# A minibinder against an arthropod molybdopterin synthase catalytic subunit-like protein

A strand-borne tryptophan, with a loop proline and a tyrosine nearby, marked the site on the target, an arthropod molybdopterin synthase catalytic subunit-like protein. All structures and binding outcomes here were computed, not measured.

Target sequence: MNQKISIKLSRENLSIDEAKKFVSSPNCGAISIFIGTTRINENDSTNCHVHSLYYEAYDQMALNMMNKIVMDILSEQNDDDQSNIKVYVRHKIGHVPLGETSIIIAVSSPHRLAGHRMVMEILNKIKQTVPIWKKIQFDSKDIIDGKWSDKSEAFWLQQS

Starting binder, 64 residues: SEEALERGGIAFLRKKAAEAKSAAQMQAVVDFTKRFPATEGYSNVKKELIAMREKLKEEEKKNQ

In the starting model, the binder's first helix set Leu5 and Phe12 against target Trp133. Its second helix met target Met61 and Met65, while the following loop and third helix gathered around target Tyr58. Each design made swaps in the parent sequence, meaning the best sequence found up to that point.

Design 1. The Phe12Arg+Lys16Ser variant, modelled with the target, was seemingly a far weaker binder. Phe12 had rested against target Pro131 and Trp133, and Lys16 had hydrogen-bonded to the backbone of target Gln128. The variant could not be placed reliably. Arginine probably suited the nonpolar rings poorly, and serine may have been too short for the bond.

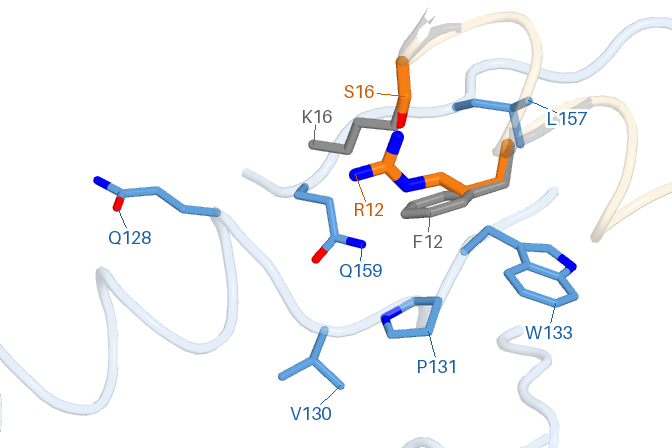
Phe12Arg+Lys16Ser overlaid on the parent pose, with old side chains gray, new ones orange, and target residues including Gln128, Pro131 and Trp133 blue. The close-ups each come from a single predicted structure, whose polar contacts are dashed; the text counts only contacts that most of the models share.

Design 2. For Leu5Val+Arg35Trp, the predicted call was far worse. Leu5 had touched target Glu56, Ala57, Tyr58 and Trp133, and Arg35, in the second helix, had lain against target Met61. No dependable pose emerged, so lost reach at one position and excess bulk at the other remained conjectures.

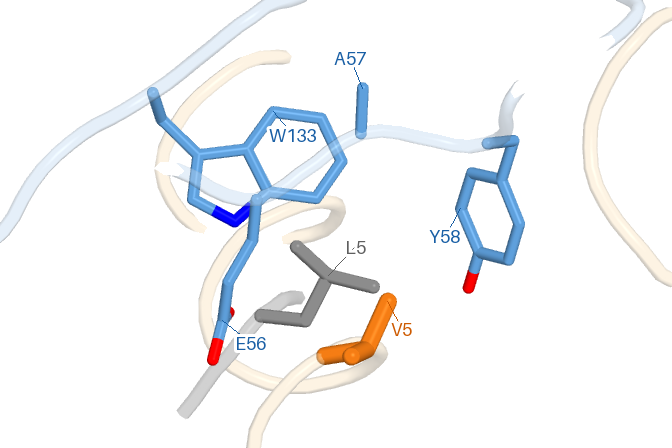
Leu5Val beside target Glu56, Ala57, Tyr58 and Trp133.

Design 3. Carrying Phe12Trp+Lys15Arg, the modelled complex appeared more stable, and this became the parent sequence. Trp12 kept target Pro131 and Trp133 and added Val130. Arg15 stayed against target Gln158 but gave up lysine's packing and backbone hydrogen bond with Leu157. The broader indole plausibly covered the nonpolar patch better, although neither swap was tested alone.

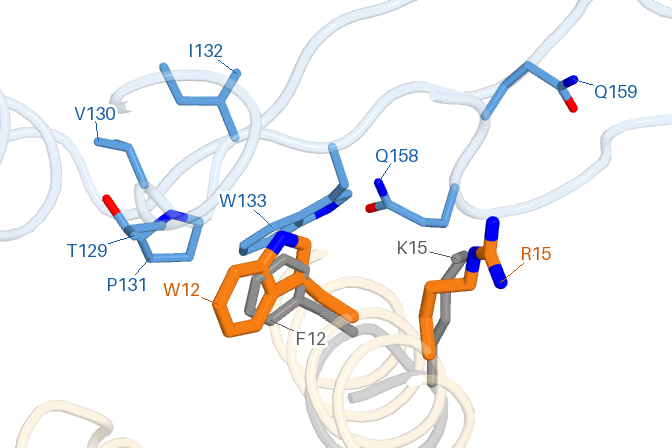
Phe12Trp+Lys15Arg with target Val130, Pro131, Trp133 and Gln158.

Design 4. Built from the new parent, Leu5Pro+Glu6Asp was predicted to be much the weaker binder. Leu5 had nestled among target Glu56, Tyr58 and Trp133, while Glu6 only grazed Tyr58. The variant's position was uncertain. Proline lacks both leucine's reach and a backbone amide hydrogen, and may have disturbed the packing or the first helix itself.

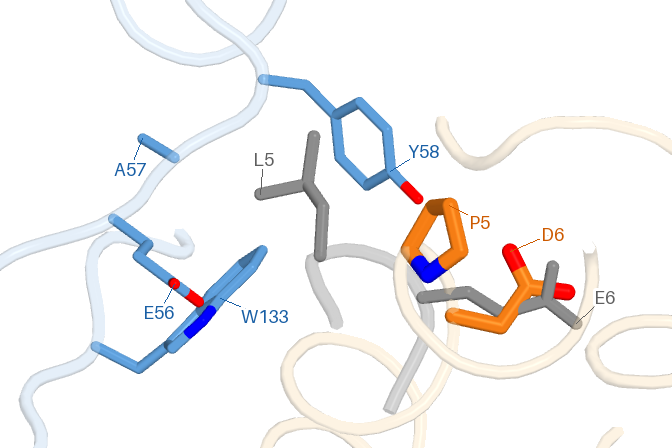
Leu5Pro+Glu6Asp overlaid on the parent pose near target Glu56, Tyr58 and Trp133.

Design 5. As for Trp12Arg+Pro37Gly, it was expected to bind far worse. The swaps removed the indole from target Val130, Pro131 and Trp133, and the loop proline from target Tyr58, leaving no trustworthy pose. Charge at position 12 was again suspect, though glycine could also have loosened the loop.

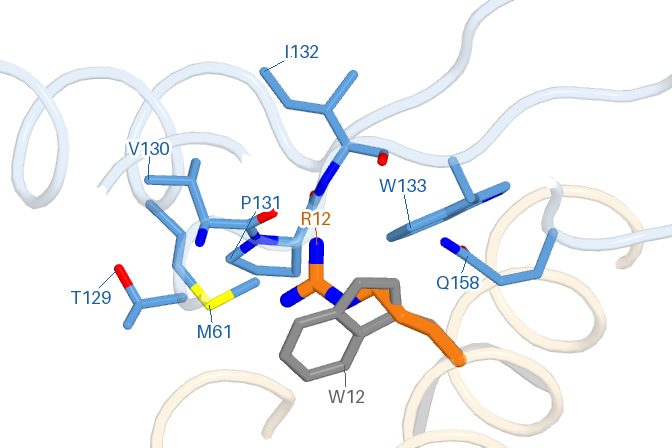
Trp12Arg overlaid on the parent pose near target Val130, Pro131 and Trp133.

Design 6. Modelled in complex, Arg7Leu+Arg35Lys seemed no different as a binder, and was not kept. Position 7, in the first helix, made no lasting contact either way. Arg35 had leaned on target Met61, whereas Lys35, in a different pose, touched target Pro131 and hydrogen-bonded to the Lys127 backbone. One arrangement apparently served as well as the other.

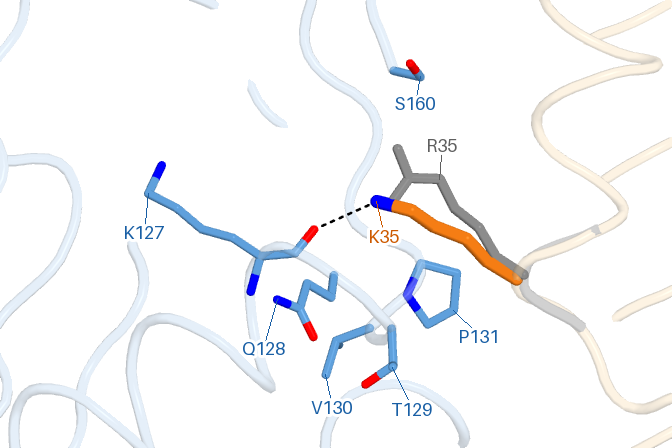
Arg35Lys near target Lys127 and Pro131, with the parent overlaid on the new pose.

Design 7. The prediction for Phe36Tyr+Tyr42Phe was far worse. In the loop, Tyr36 kept target Tyr58 and Met61 but lost Pro131. In the third helix, Phe42 still touched target Tyr58 but could not hydrogen-bond to it. Either the added or the deleted hydroxyl could have been responsible, and new contacts from Leu5 to target Ala57 and Trp12 to target Thr129 did not compensate.

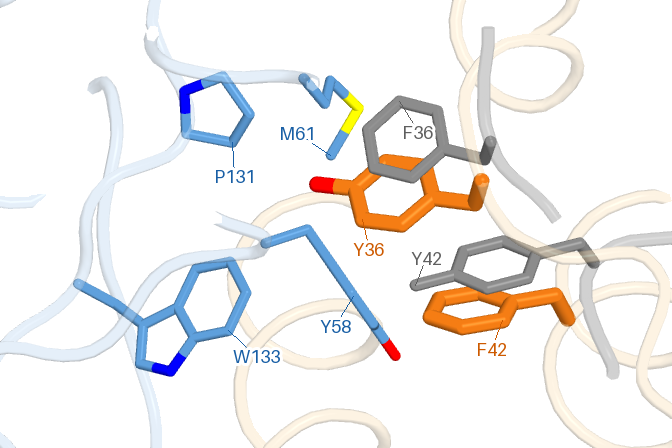
Phe36Tyr+Tyr42Phe with target Tyr58, Met61 and Pro131.

Design 8. With Leu5Ile+Glu6Asp, the computed complex appeared far less stable than the parent's. Ile5 retained target Tyr58 and Trp133 but lost Glu56, while Asp6 gained a hydrogen bond to target Tyr58 and Trp12 reached Thr129. Isoleucine, branched next to the backbone, may have fitted poorly, and aspartate generally favors helices less than glutamate does.

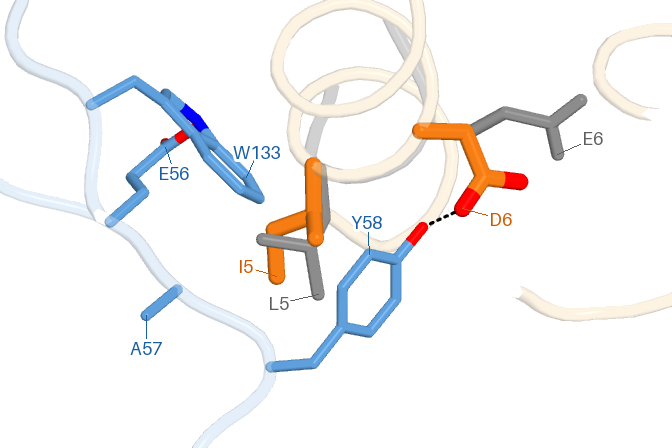
Leu5Ile+Glu6Asp with target Glu56, Tyr58 and Trp133.

Design 9. Made from the same parent, Gly8Glu+Phe36Leu was by far the weaker predicted binder. Gly8, in the first helix, had brushed target Trp133, and Phe36 had bridged target Tyr58, Met61 and Pro131. No reliable arrangement was found. Glutamate perhaps crowded the target tryptophan, while leucine offered less surface than the ring.

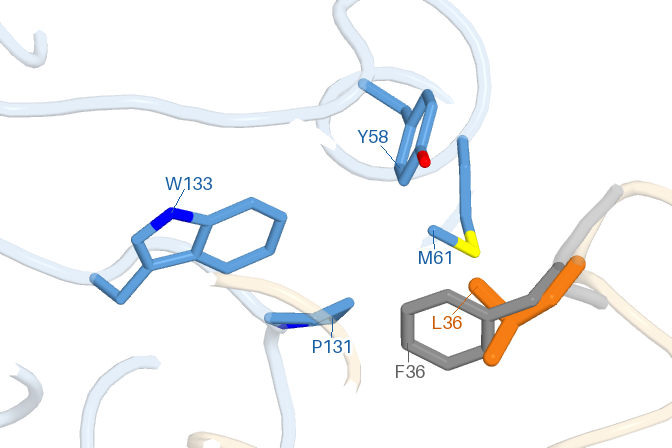
Phe36Leu overlaid on the parent pose near target Tyr58, Met61 and Pro131.

Design 10. Lys16Glu+Arg35Leu, put simply, bound far worse in the model. The pose shifted, and Glu16 only skimmed target Gln128, losing the backbone hydrogen bond, while Leu35 kept contact with target Met61. A carboxylate cannot donate that bond as lysine can, which offered one explanation, though the pair also made the binder markedly more negative.

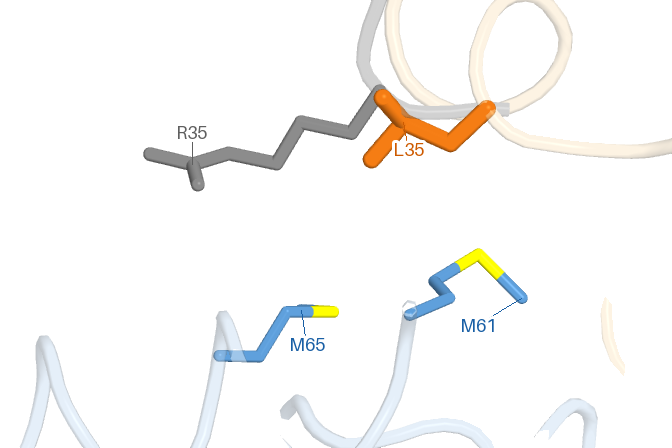
Arg35Leu beside target Met61 and Met65.

Design 11. The modelled Trp12Phe+Leu56Lys variant seemed about the parent's equal, and was not kept. Binder position 56, in the third helix, had no steady contact before or after. In a different pose, Phe12 left target Val130 and Pro131 for Glu56, Ala57 and Tyr58, retaining Trp133. The tie therefore said little about phenylalanine in the original seat.

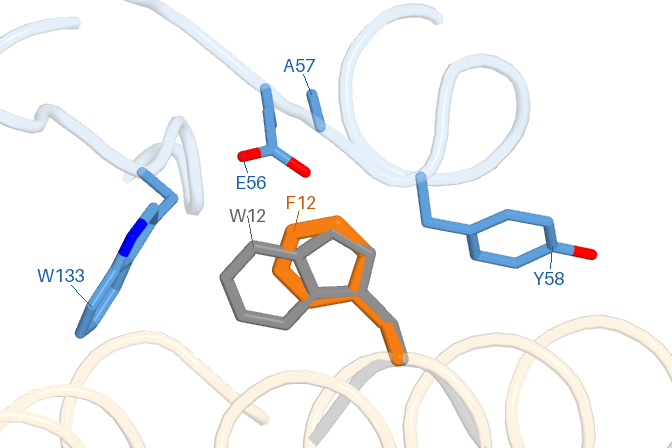
Trp12Phe near target Glu56, Tyr58 and Trp133, with the parent overlaid on the new pose.

Design 12. For Ser22Thr+Phe32Met, the predicted call was better, and both swaps entered the parent sequence. Loop position 22 made no persistent target contact. In the second helix, Phe32 had touched only target Met65, whereas Met32 also met Pro131, and Trp12 now extended to target Thr129. Flexible methionine may have let the surfaces settle together, though an indirect contribution from threonine was not excluded.

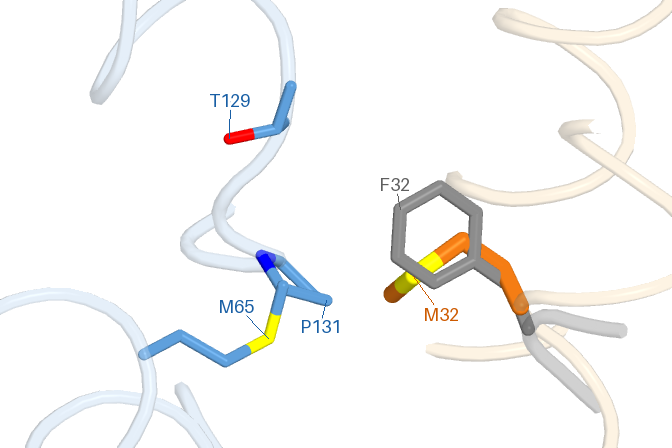
Phe32Met with target Met65, Thr129 and Pro131.

Design 13. Carrying Trp12Phe+Met32Phe, the modelled complex appeared less stable than that of the new parent. Phe12 held target Pro131 and Trp133 but lost Thr129 and Val130. Phe32 matched methionine's partners, and binder Arg7 gained a salt bridge with target Glu153. Reduced coverage at position 12 seemed the likelier cause.

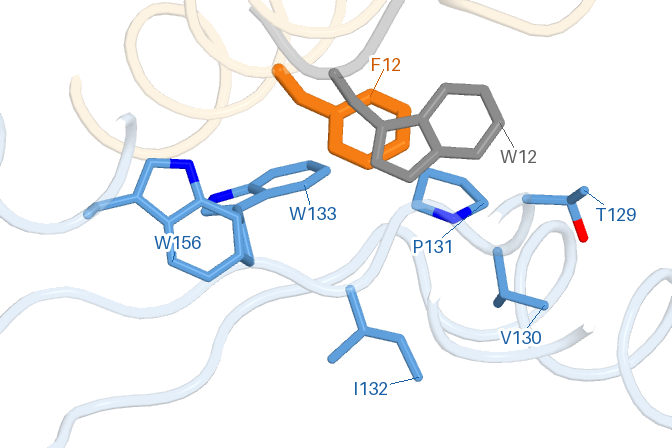
Trp12Phe with target Thr129, Val130, Pro131 and Trp133.

Design 14. Set against its parent, Leu5Ile+Trp12Phe was predicted to be much the weaker binder. Ile5 again lost target Glu56, and Phe12 lost target Thr129. Met32 moved from target Met65 and Pro131 to Thr129, suggesting that changes on the first helix had also unsettled the second helix's fit.

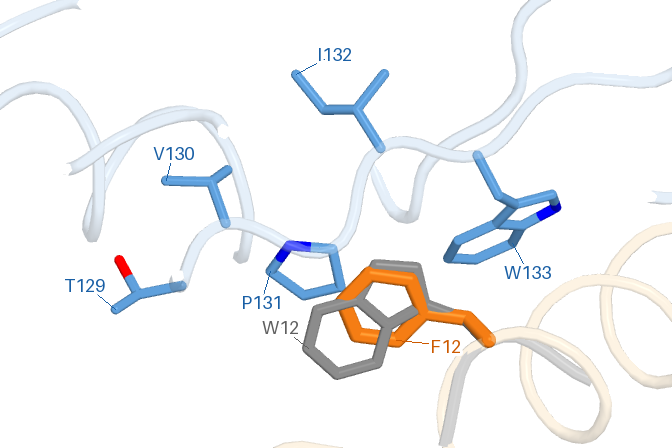
Trp12Phe facing target Thr129 through Trp133.

Design 15. As for Trp12Phe+Lys57Ile, it was expected to bind worse. Phe12 gave up target Thr129 and Val130, and Met32 parted from target Met65 and Pro131. Binder position 57, in the third helix, had no stable contact in either form, which pointed to the smaller ring without strictly isolating it.

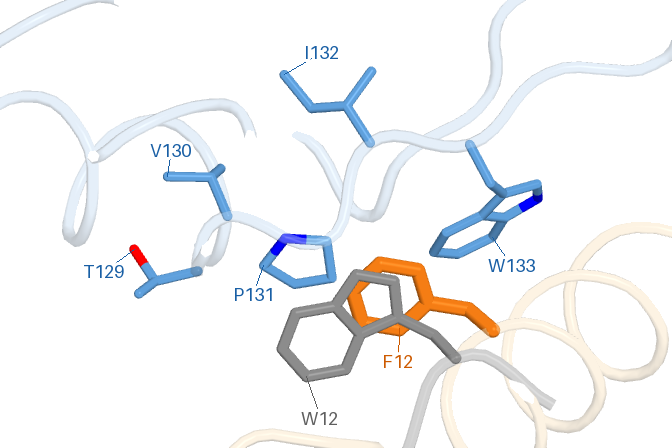
Trp12Phe beside target Val130, Pro131 and Trp133.

Design 16. Modelled with the target, Arg15Lys+Arg35Lys seemed no different, and the parent stood. Arg15 had lightly brushed target Trp133, Gln159 and Ser160, whereas Lys15 settled against Ser160. Lys35 kept target Met61 but lost Met65. Either long, positive side chain apparently sufficed at these positions.

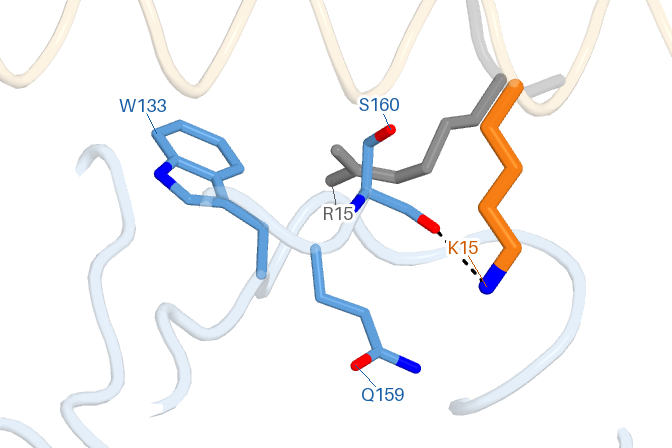
Arg15Lys with target Trp133, Gln159 and Ser160.

Design 17. The computed verdict on Trp12Phe+Met32Tyr was far worse. Phe12 once more lost target Thr129 and Val130. Tyr32 retained target Met65 and Pro131 and even hydrogen-bonded to the Thr129 backbone. The contacts did not explain why the decline exceeded that with phenylalanine at both positions.

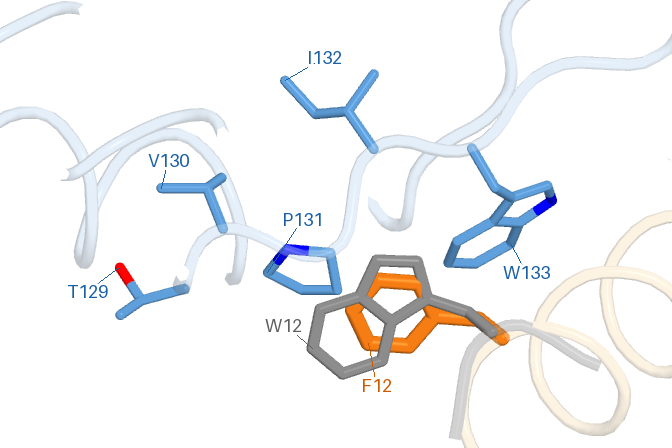
Trp12Phe near target Thr129, Pro131 and Trp133.

Design 18. With Phe36Leu+Tyr42Ile, the predicted complex appeared far less stable. Leu36 lost target Met61, and Ile42 lost both the packing and the hydrogen bond with target Tyr58. Met32 shed its partners, and Arg35 left target Met61. Although Lys16 gained a bond to the target Lys127 backbone and Pro37 reached Met61, the aliphatic pair seemingly could not replace the two rings.

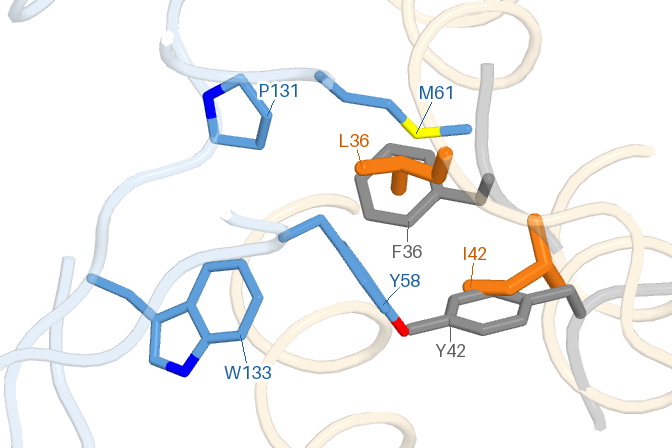
Phe36Leu+Tyr42Ile with target Tyr58, Met61 and Pro131.

Design 19. Built from the same parent, Trp12Val+Phe36Val was a far weaker binder in the prediction. Both rings had converged on target Pro131, with Trp12 also covering Trp133 and Phe36 covering Tyr58 and Met61. The variant had no credible placement, and valines were probably too short to span these surfaces.

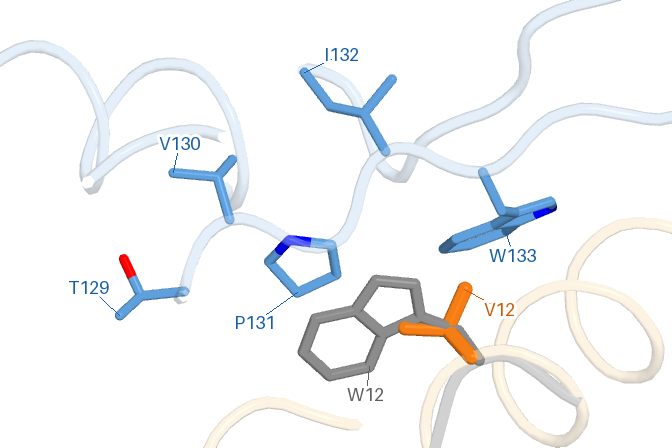
Trp12Val overlaid on the parent pose near target Val130, Pro131 and Trp133.

The best sequence overall was design 12, which carried Phe12Trp+Lys15Arg+Ser22Thr+Phe32Met. It had a confidently modelled interface and was predicted to bind far better than the start.

Final binder: SEEALERGGIAWLRRKAAEAKTAAQMQAVVDMTKRFPATEGYSNVKKELIAMREKLKEEEKKNQ

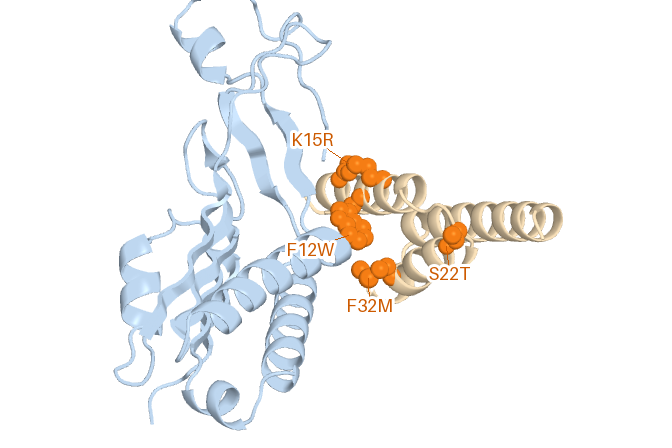
The final complex, with the target pale blue, the binder pale orange, and the side chains of Phe12Trp+Lys15Arg+Ser22Thr+Phe32Met as orange spheres.

The predictions favored broad nonpolar coverage of target Tyr58, Pro131 and Trp133, though paired swaps left each individual preference an inference. On the binder's first helix, this meant leucine at 5, a large indole at 12, and lysine at 16 to donate a hydrogen bond to the target Gln128 backbone. On the second, it meant methionine at 32 against target Met65 and Pro131, with arginine or lysine at 35. Around target Tyr58, it meant Phe36, Pro37 and a hydrogen-bonding Tyr42.

The predictions disfavored designs with arginine or valine at binder position 12, proline or a β-branched residue at 5, glutamate at 8 or 16, or replacements for the rings at 36 and 42. An added hydrogen bond or salt bridge did not rescue designs that had surrendered this packing.